# Shaping a nanobody against mosquito peptidyl-tRNA hydrolase

The target is a peptidyl-tRNA hydrolase from mosquitoes (Culicidae), an enzyme that frees tRNA from unfinished peptides.

Target sequence: MNLLKSVVKAVAGPTKMVLVVRSDLGLKKGKIASQCAHAAVMCYVRSASVNESMLKRWLVQGQPKIVVKVDDLEGMERIAELAAEKKVVAEIVRDAGRTQVQSGTETVLGLGPDSAEVIDSLAGHLKLM

Starting binder, a 124-residue nanobody (VHH): QVQLQESGGGLVQAGGSLRLSCTTSGRTSDIRAISWFRQAPGEEREFVGAIFLRSGRTYYADSVKGRFTISRDNAKNTFYLQMNSLKTEDTAVYYCAALVIYTDITSVSSYRYWGQGTQVTVSS

A model of the two together, with the target as the first chain:
Amino acid sequence: MNLLKSVVKAVAGPTKMVLVVRSDLGLKKGKIASQCAHAAVMCYVRSASVNESMLKRWLVQGQPKIVVKVDDLEGMERIAELAAEKKVVAEIVRDAGRTQVQSGTETVLGLGPDSAEVIDSLAGHLKLM
Amino acid sequence: QVQLQESGGGLVQAGGSLRLSCTTSGRTSDIRAISWFRQAPGEEREFVGAIFLRSGRTYYADSVKGRFTISRDNAKNTFYLQMNSLKTEDTAVYYCAALVIYTDITSVSSYRYWGQGTQVTVSS
């Protein structure tokens, strides 16, 4: 009775979502976790609208997610620009900004879900958190 | 909250050149990219090209690569579409649009903010 799941795995190849955290902001663990969760939900919502078949593949595969780091905003936005060019879902979480940091500070970039190959072309060079 | 205004359209002979301008105002800090689209009579609006504001990288539709160039005036929230070697097939209303969320840069549905359009007519 799992024929559909087996067929999807055999034909489609692996998928993943990558969550890219800015290391230059010095975010504490709890903030990183909540911002990554926010990015994942944003990516899910967008994918349901614009890439439903890929979203379903990722869900069937157990929602693989990897958290990586990028040095600064310039690096994060460069990846987001390339994602837009490659038609990969990219969502940026903005902090509420009640500190000395600027309101709307971009904290996490969510990528995908998409094929692992495409995601790796965007963020495969980044180190794990 | 983002407003866009195109200018510079007009009549030009095939083989000629024309430069369009797109001036942005309002919450311009939200803009991730400025893109140009065009719509010929009876056709759907199609992507022409884009410039990403952070990096300055540009991306073009195959039909215009090598002939069209997008640039930015750093001092004024103004973006240009330089159109060279114009063909009659380039006749259309040209629109600029602002991308405020990174998503498929070539899709009309990715853009919430549009200019009014400017007519470009290329005569043979």

The site on the target spans a glutamate-rich helix from Glu77 to Glu85 and a strand carrying Ala90, Glu91, Ile92 and Arg94. It also includes helical Arg46 and the loop residues Lys87 and Glu106. The nanobody meets it mainly through its CDR2 and CDR3 loops. Numbering is sequential along each chain and follows no antibody scheme.

All structures and effects on binding here are a prediction model's estimates, not measurements. Each candidate makes one substitution in the baseline, the best design so far.

## CDR3 along the helix and strand

Is the Y102K candidate predicted to bind more strongly than the starting design? No, far more weakly. The binder's Tyr102 rests against target Ala80, Glu81 and Ile92, whereas the lysine version cannot be placed reliably. A charged tip probably suits this largely nonpolar patch poorly, despite the acids nearby.

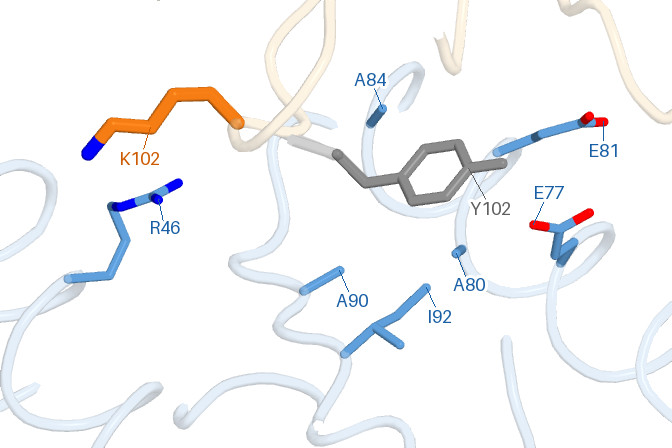
Y102K overlaid on the starting pose, with the old side chain gray, the new one orange, and target residues including Ala80, Glu81 and Ile92 blue. Only one of the repeated predictions is pictured each time, with dashes for its possible hydrogen bonds; the text follows the consensus of the predictions, so the two can differ.

Does I105L rate as positive, negative or null for predicted affinity? Positive, most likely. Leucine keeps isoleucine's packing and backbone-to-backbone hydrogen bond with target Ala84, and also reaches target Glu85. Elsewhere, binder Phe52 gains contact with that glutamate, and binder Thr106 hydrogen-bonds to target Lys87. Branching farther from the backbone seems to fit the helix better, and this candidate becomes the baseline.

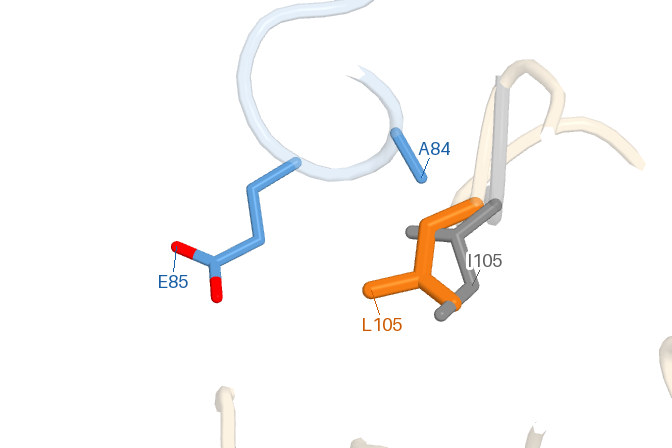
I105L beside target Ala84 and Glu85.

## CDR2 on the acidic helix

What is the modelled effect of R54K on binding? Neutral. Binder Arg54 lies against target Glu77 and forms a salt bridge with it; lysine keeps the contact without the bridge. That bridge apparently contributes little, and the baseline keeps arginine.

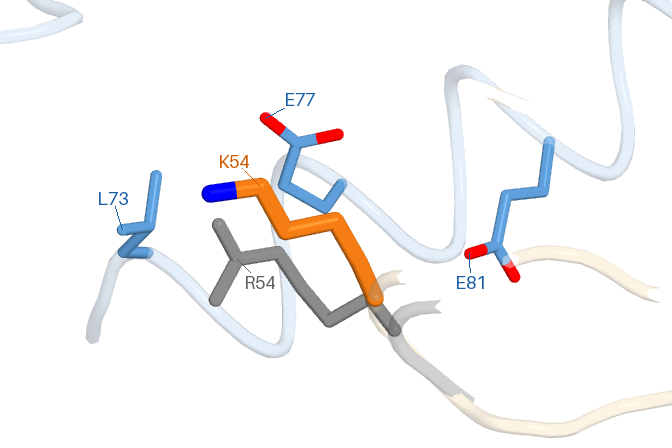
R54K with target Leu73, Glu77 and Glu81.

Is F52Y a predicted gain, loss or wash? A loss. Binder Phe52 touches target Glu81 and Glu85, but tyrosine touches only Glu81. Although binder Tyr59 gains a hydrogen bond to target Glu85, binder Leu105 loses its packing and backbone bond with target Ala84, and binder Asp104 stops resting on target Lys87. Accommodating the extra hydroxyl may unsettle CDR3.

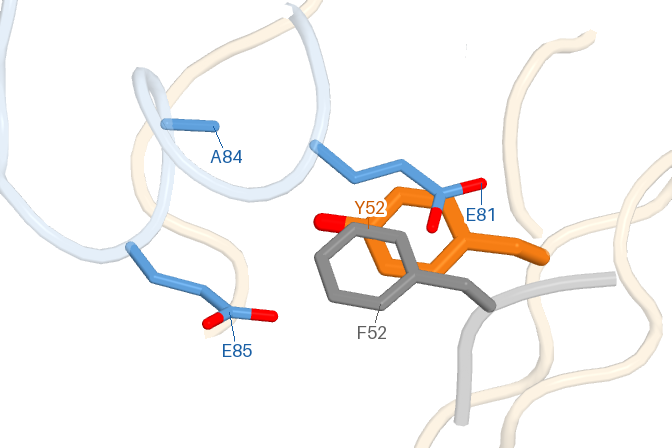
F52Y facing target Glu81, Ala84 and Glu85.

## The patch between helix and strand

Is Y102H expected to bind more tightly than the baseline? No, far less tightly. In this baseline, binder Tyr102 hydrogen-bonds to target Glu77 besides covering Ala80, Glu81 and Ile92. Histidine keeps all of this except Ile92, suggesting that its smaller, more polar ring covers the patch poorly. Binder Phe52 also leaves target Glu85, and binder Arg57 loses a salt bridge to target Glu81.

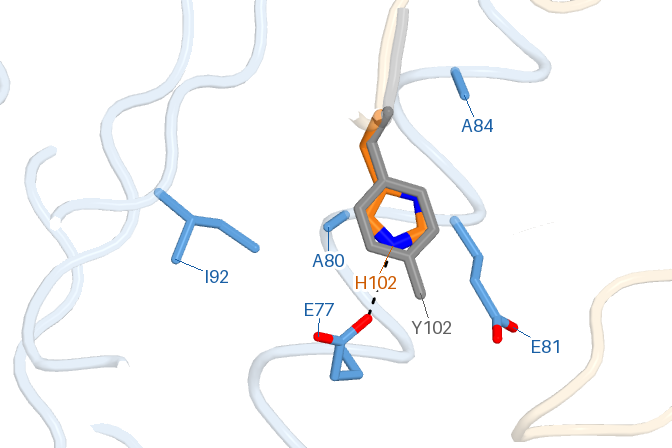
Y102H among target Glu77, Ala80, Glu81 and Ile92.

For computed affinity, is Y102W positive, negative or null? Null, most likely. Tryptophan gives up the hydrogen bond to target Glu77 but still covers target Ala80, Glu81 and Ile92. Set beside histidine, this suggests that packing matters more here than the hydrogen bond. Tyrosine stays.

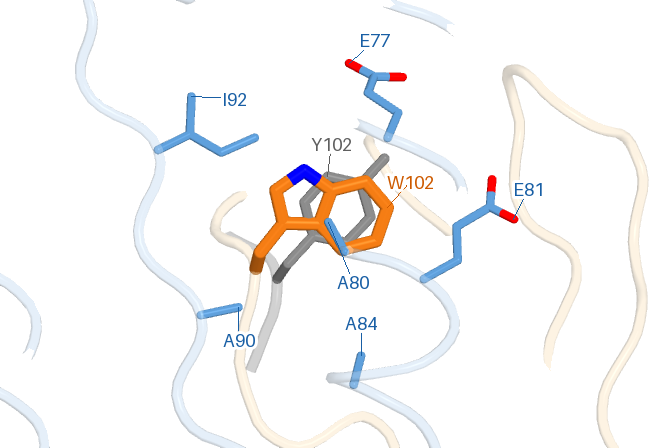
Y102W near target Glu77, Ala80, Glu81 and Ile92.

## Charged partners of CDR2 and CDR3

What does R57N do to predicted binding? It weakens it greatly. Binder Arg57 lies along target Arg78 and forms salt bridges with both Glu81 and Glu85. Short, neutral asparagine offers only a hydrogen bond to Glu81, and binder Phe52 loses touch with target Glu85. These glutamates, one helical turn apart, appear to favor a long, positive partner.

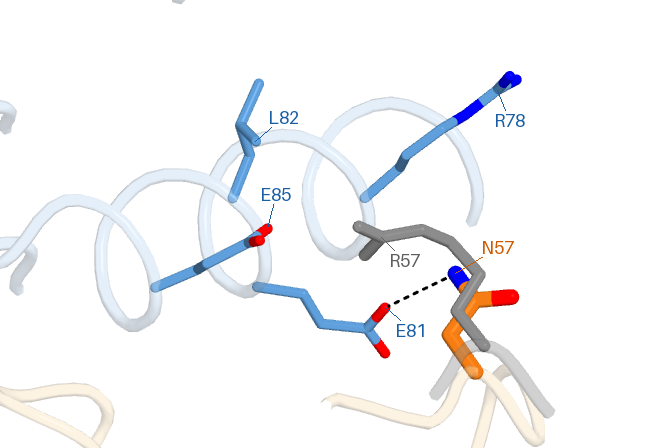
R57N with target Arg78, Glu81, Leu82 and Glu85.

Does T103R come out as a gain, a loss or a wash? A predicted gain. Binder Thr103 hydrogen-bonds to target Arg46; arginine instead lies against that residue and forms a salt bridge with target Glu91. The new contacts seem to outweigh both the closeness of two positive charges and the lost contact between binder Phe52 and target Glu85. T103R joins I105L in the baseline.

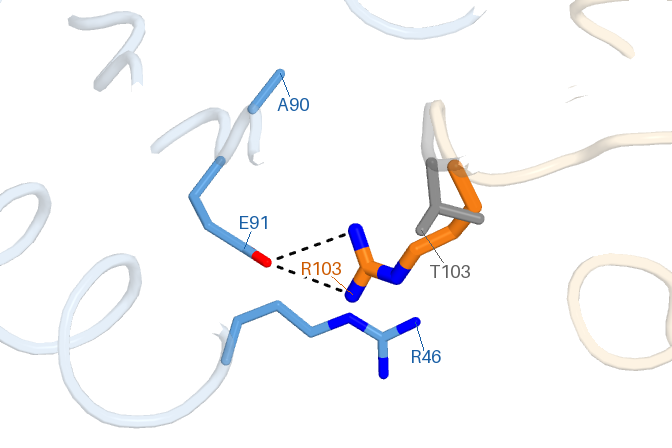
T103R beside target Arg46, Ala90 and Glu91.

## The helix face opposite binder position 52

Is the F52W candidate modelled as a stronger binder than the baseline? Yes, stronger. Binder Phe52 now touches only target Glu81, while tryptophan adds packing on Ala84 and a hydrogen bond to Glu85. Its broad ring and NH donor plausibly suit a small alanine flanked by acids, even though binder Ser55 loses its backbone hydrogen bond to target Glu81. F52W is carried forward.

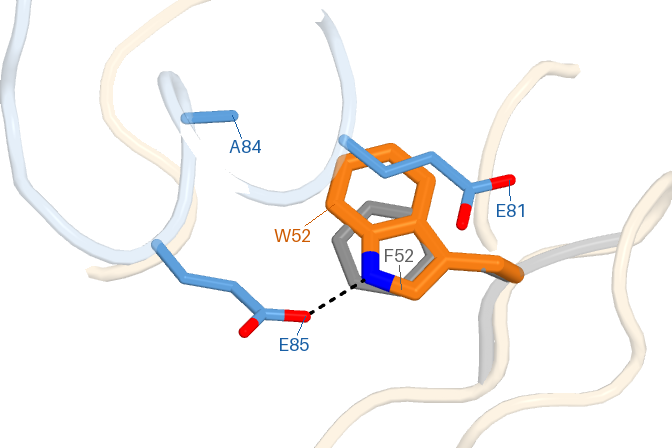
F52W against target Glu81, Ala84 and Glu85.

Should W52R count as positive, negative or null for expected affinity? Strongly negative, most likely. Tryptophan engages target Glu81, Ala84 and Glu85, but arginine yields no trustworthy arrangement of the complex, so its contacts are unknown. Opposite charge alone seems unable to replace the ring.

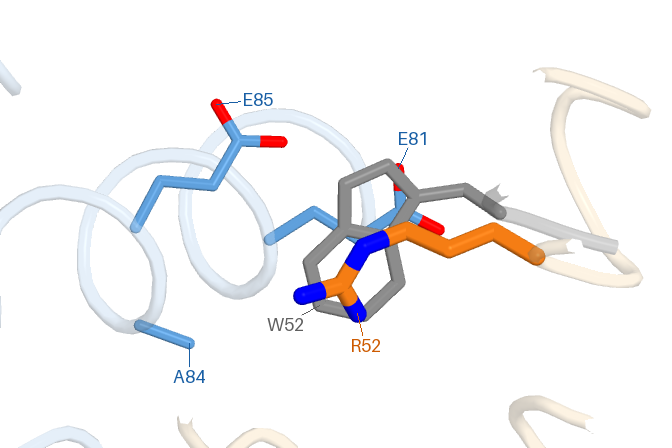
W52R shown with target Glu81, Ala84 and Glu85.

## CDR3 beside target Arg46

What is the computed effect of R103W on binding? Negative. Tryptophan abandons arginine's contacts with target Arg46 and Glu91 and settles against target Val50, Lys87, Val88 and Val89. Binder Arg54 regains contact with target Glu77, but these additions apparently do not compensate. The rigid ring may be too bulky for the space arginine uses.

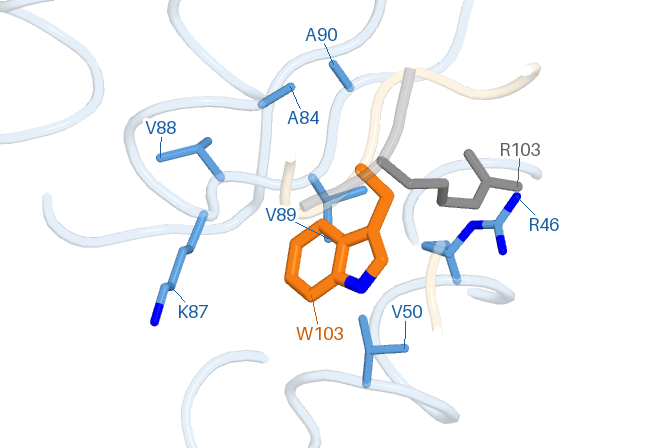
R103W among target Arg46, Val50, Lys87, Val88 and Val89.

And R103L: gain, loss or wash? A predicted wash. Leucine stays against target Arg46 without the salt bridge to Glu91, and binder Arg54 again touches target Glu77. Packing on Arg46 may be what counts, or relief from charge repulsion may offset the missing bridge. Arginine remains in the baseline.

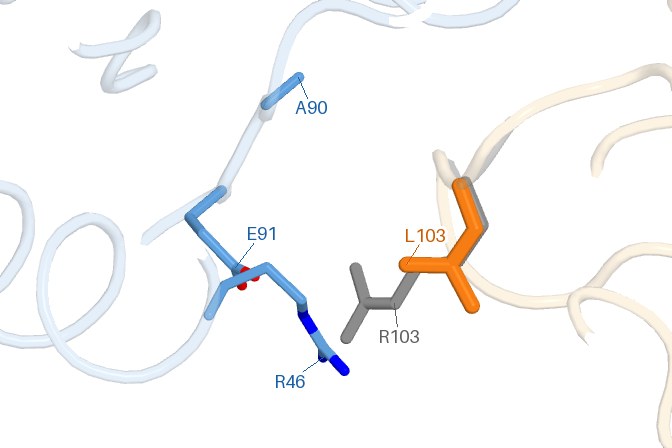
R103L next to target Arg46, Ala90 and Glu91.

## CDR3 over target Ala80 and Ile92

Is Y102A predicted to bind better than the baseline? No, worse. Where tyrosine covers target Ala80, Glu81 and Ile92, alanine only grazes Ala80 and Ala84. Binder Asp104 also loses its salt bridge to target Lys87. A methyl group presumably leaves too much of the patch uncovered.

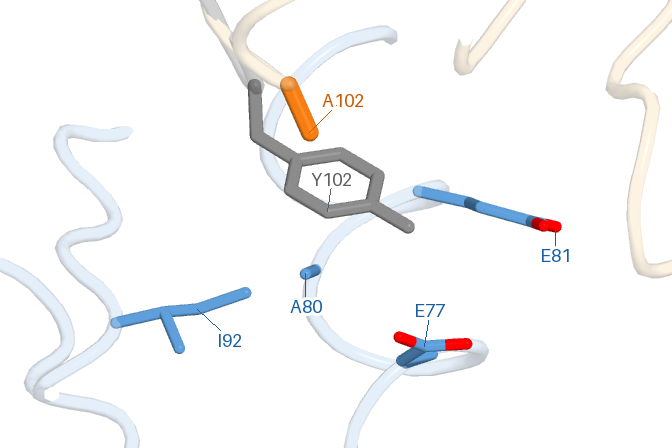
Y102A with target Glu77, Ala80, Glu81 and Ile92.

How does Y102R rate for modelled affinity? Strongly negative, most likely. Arginine leaves tyrosine's patch to lie against target Glu77 and form salt bridges with it and Glu106, close to the like charge of target Arg94. Binder Asp104 and Thr106 both lose their polar links to target Lys87. As with lysine, placing a charge here seems costly.

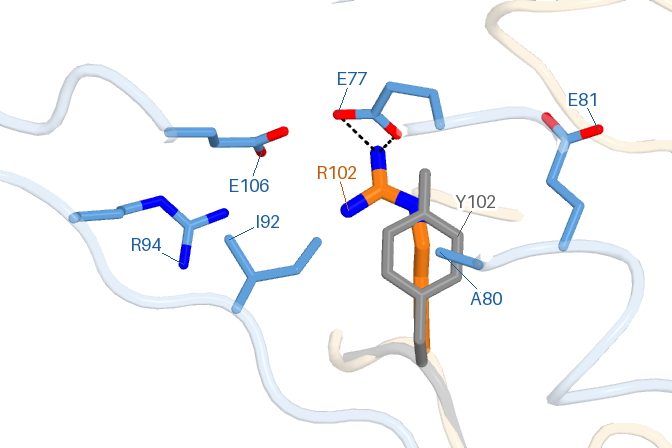
Y102R among target Glu77, Ile92, Arg94 and Glu106.

What effect on binding is expected from Y102L? A neutral one. Leucine keeps target Ala80 and Ile92 and trades Glu81 for Ala90. Binder Arg54 gains contact with target Glu77, while binder Asp104 and Thr106 again lose their polar links to target Lys87. Nonpolar bulk appears sufficient without an aromatic ring. The baseline keeps tyrosine.

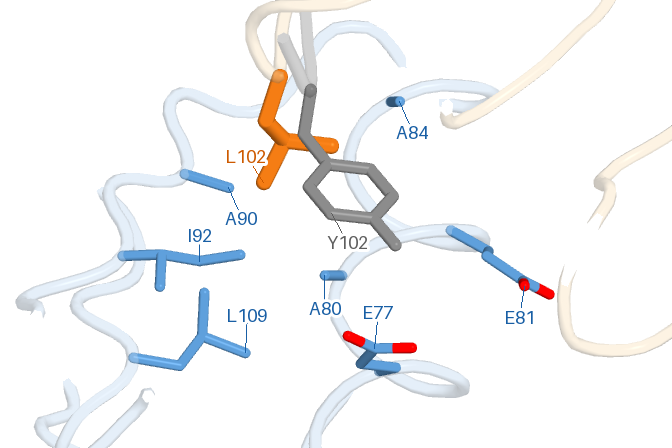
Y102L beside target Ala80, Glu81, Ala90 and Ile92.

## The whole interface

The best design combines I105L, T103R and F52W. It is predicted to bind far better than the starting nanobody, and its interface is modelled with confidence.

Final sequence: QVQLQESGGGLVQAGGSLRLSCTTSGRTSDIRAISWFRQAPGEEREFVGAIWLRSGRTYYADSVKGRFTISRDNAKNTFYLQMNSLKTEDTAVYYCAALVIYRDLTSVSSYRYWGQGTQVTVSS

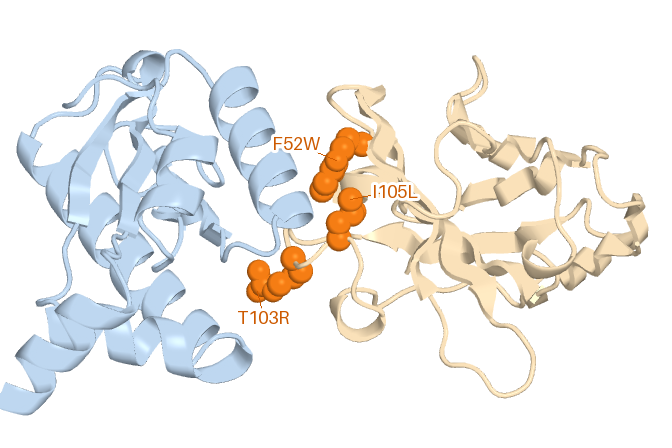
The final complex, with the target pale blue, the binder pale orange, and the substituted side chains Trp52, Arg103 and Leu105 as orange spheres.

Along the target's helix, the predictions favor tryptophan at binder position 52, covering target Glu81 and Ala84 and hydrogen-bonding to Glu85. They also favor arginine at binder position 57 to bridge those glutamates, and leucine at 105, with its backbone bonded to target Ala84. Binder position 54 accepts either arginine or lysine.

Toward the strand, they favor an uncharged, largely hydrophobic side chain at binder position 102 that reaches target Ile92: tyrosine, tryptophan and leucine fare alike. At binder position 103, arginine or leucine lying against target Arg46 does best.

In the binder, the predictions argue against lysine, arginine, histidine or alanine at 102, tyrosine or arginine at 52, asparagine at 57 and tryptophan at 103. Acidic as the site is, positive charge is favored only where it pairs with the target's glutamates without sacrificing nonpolar packing.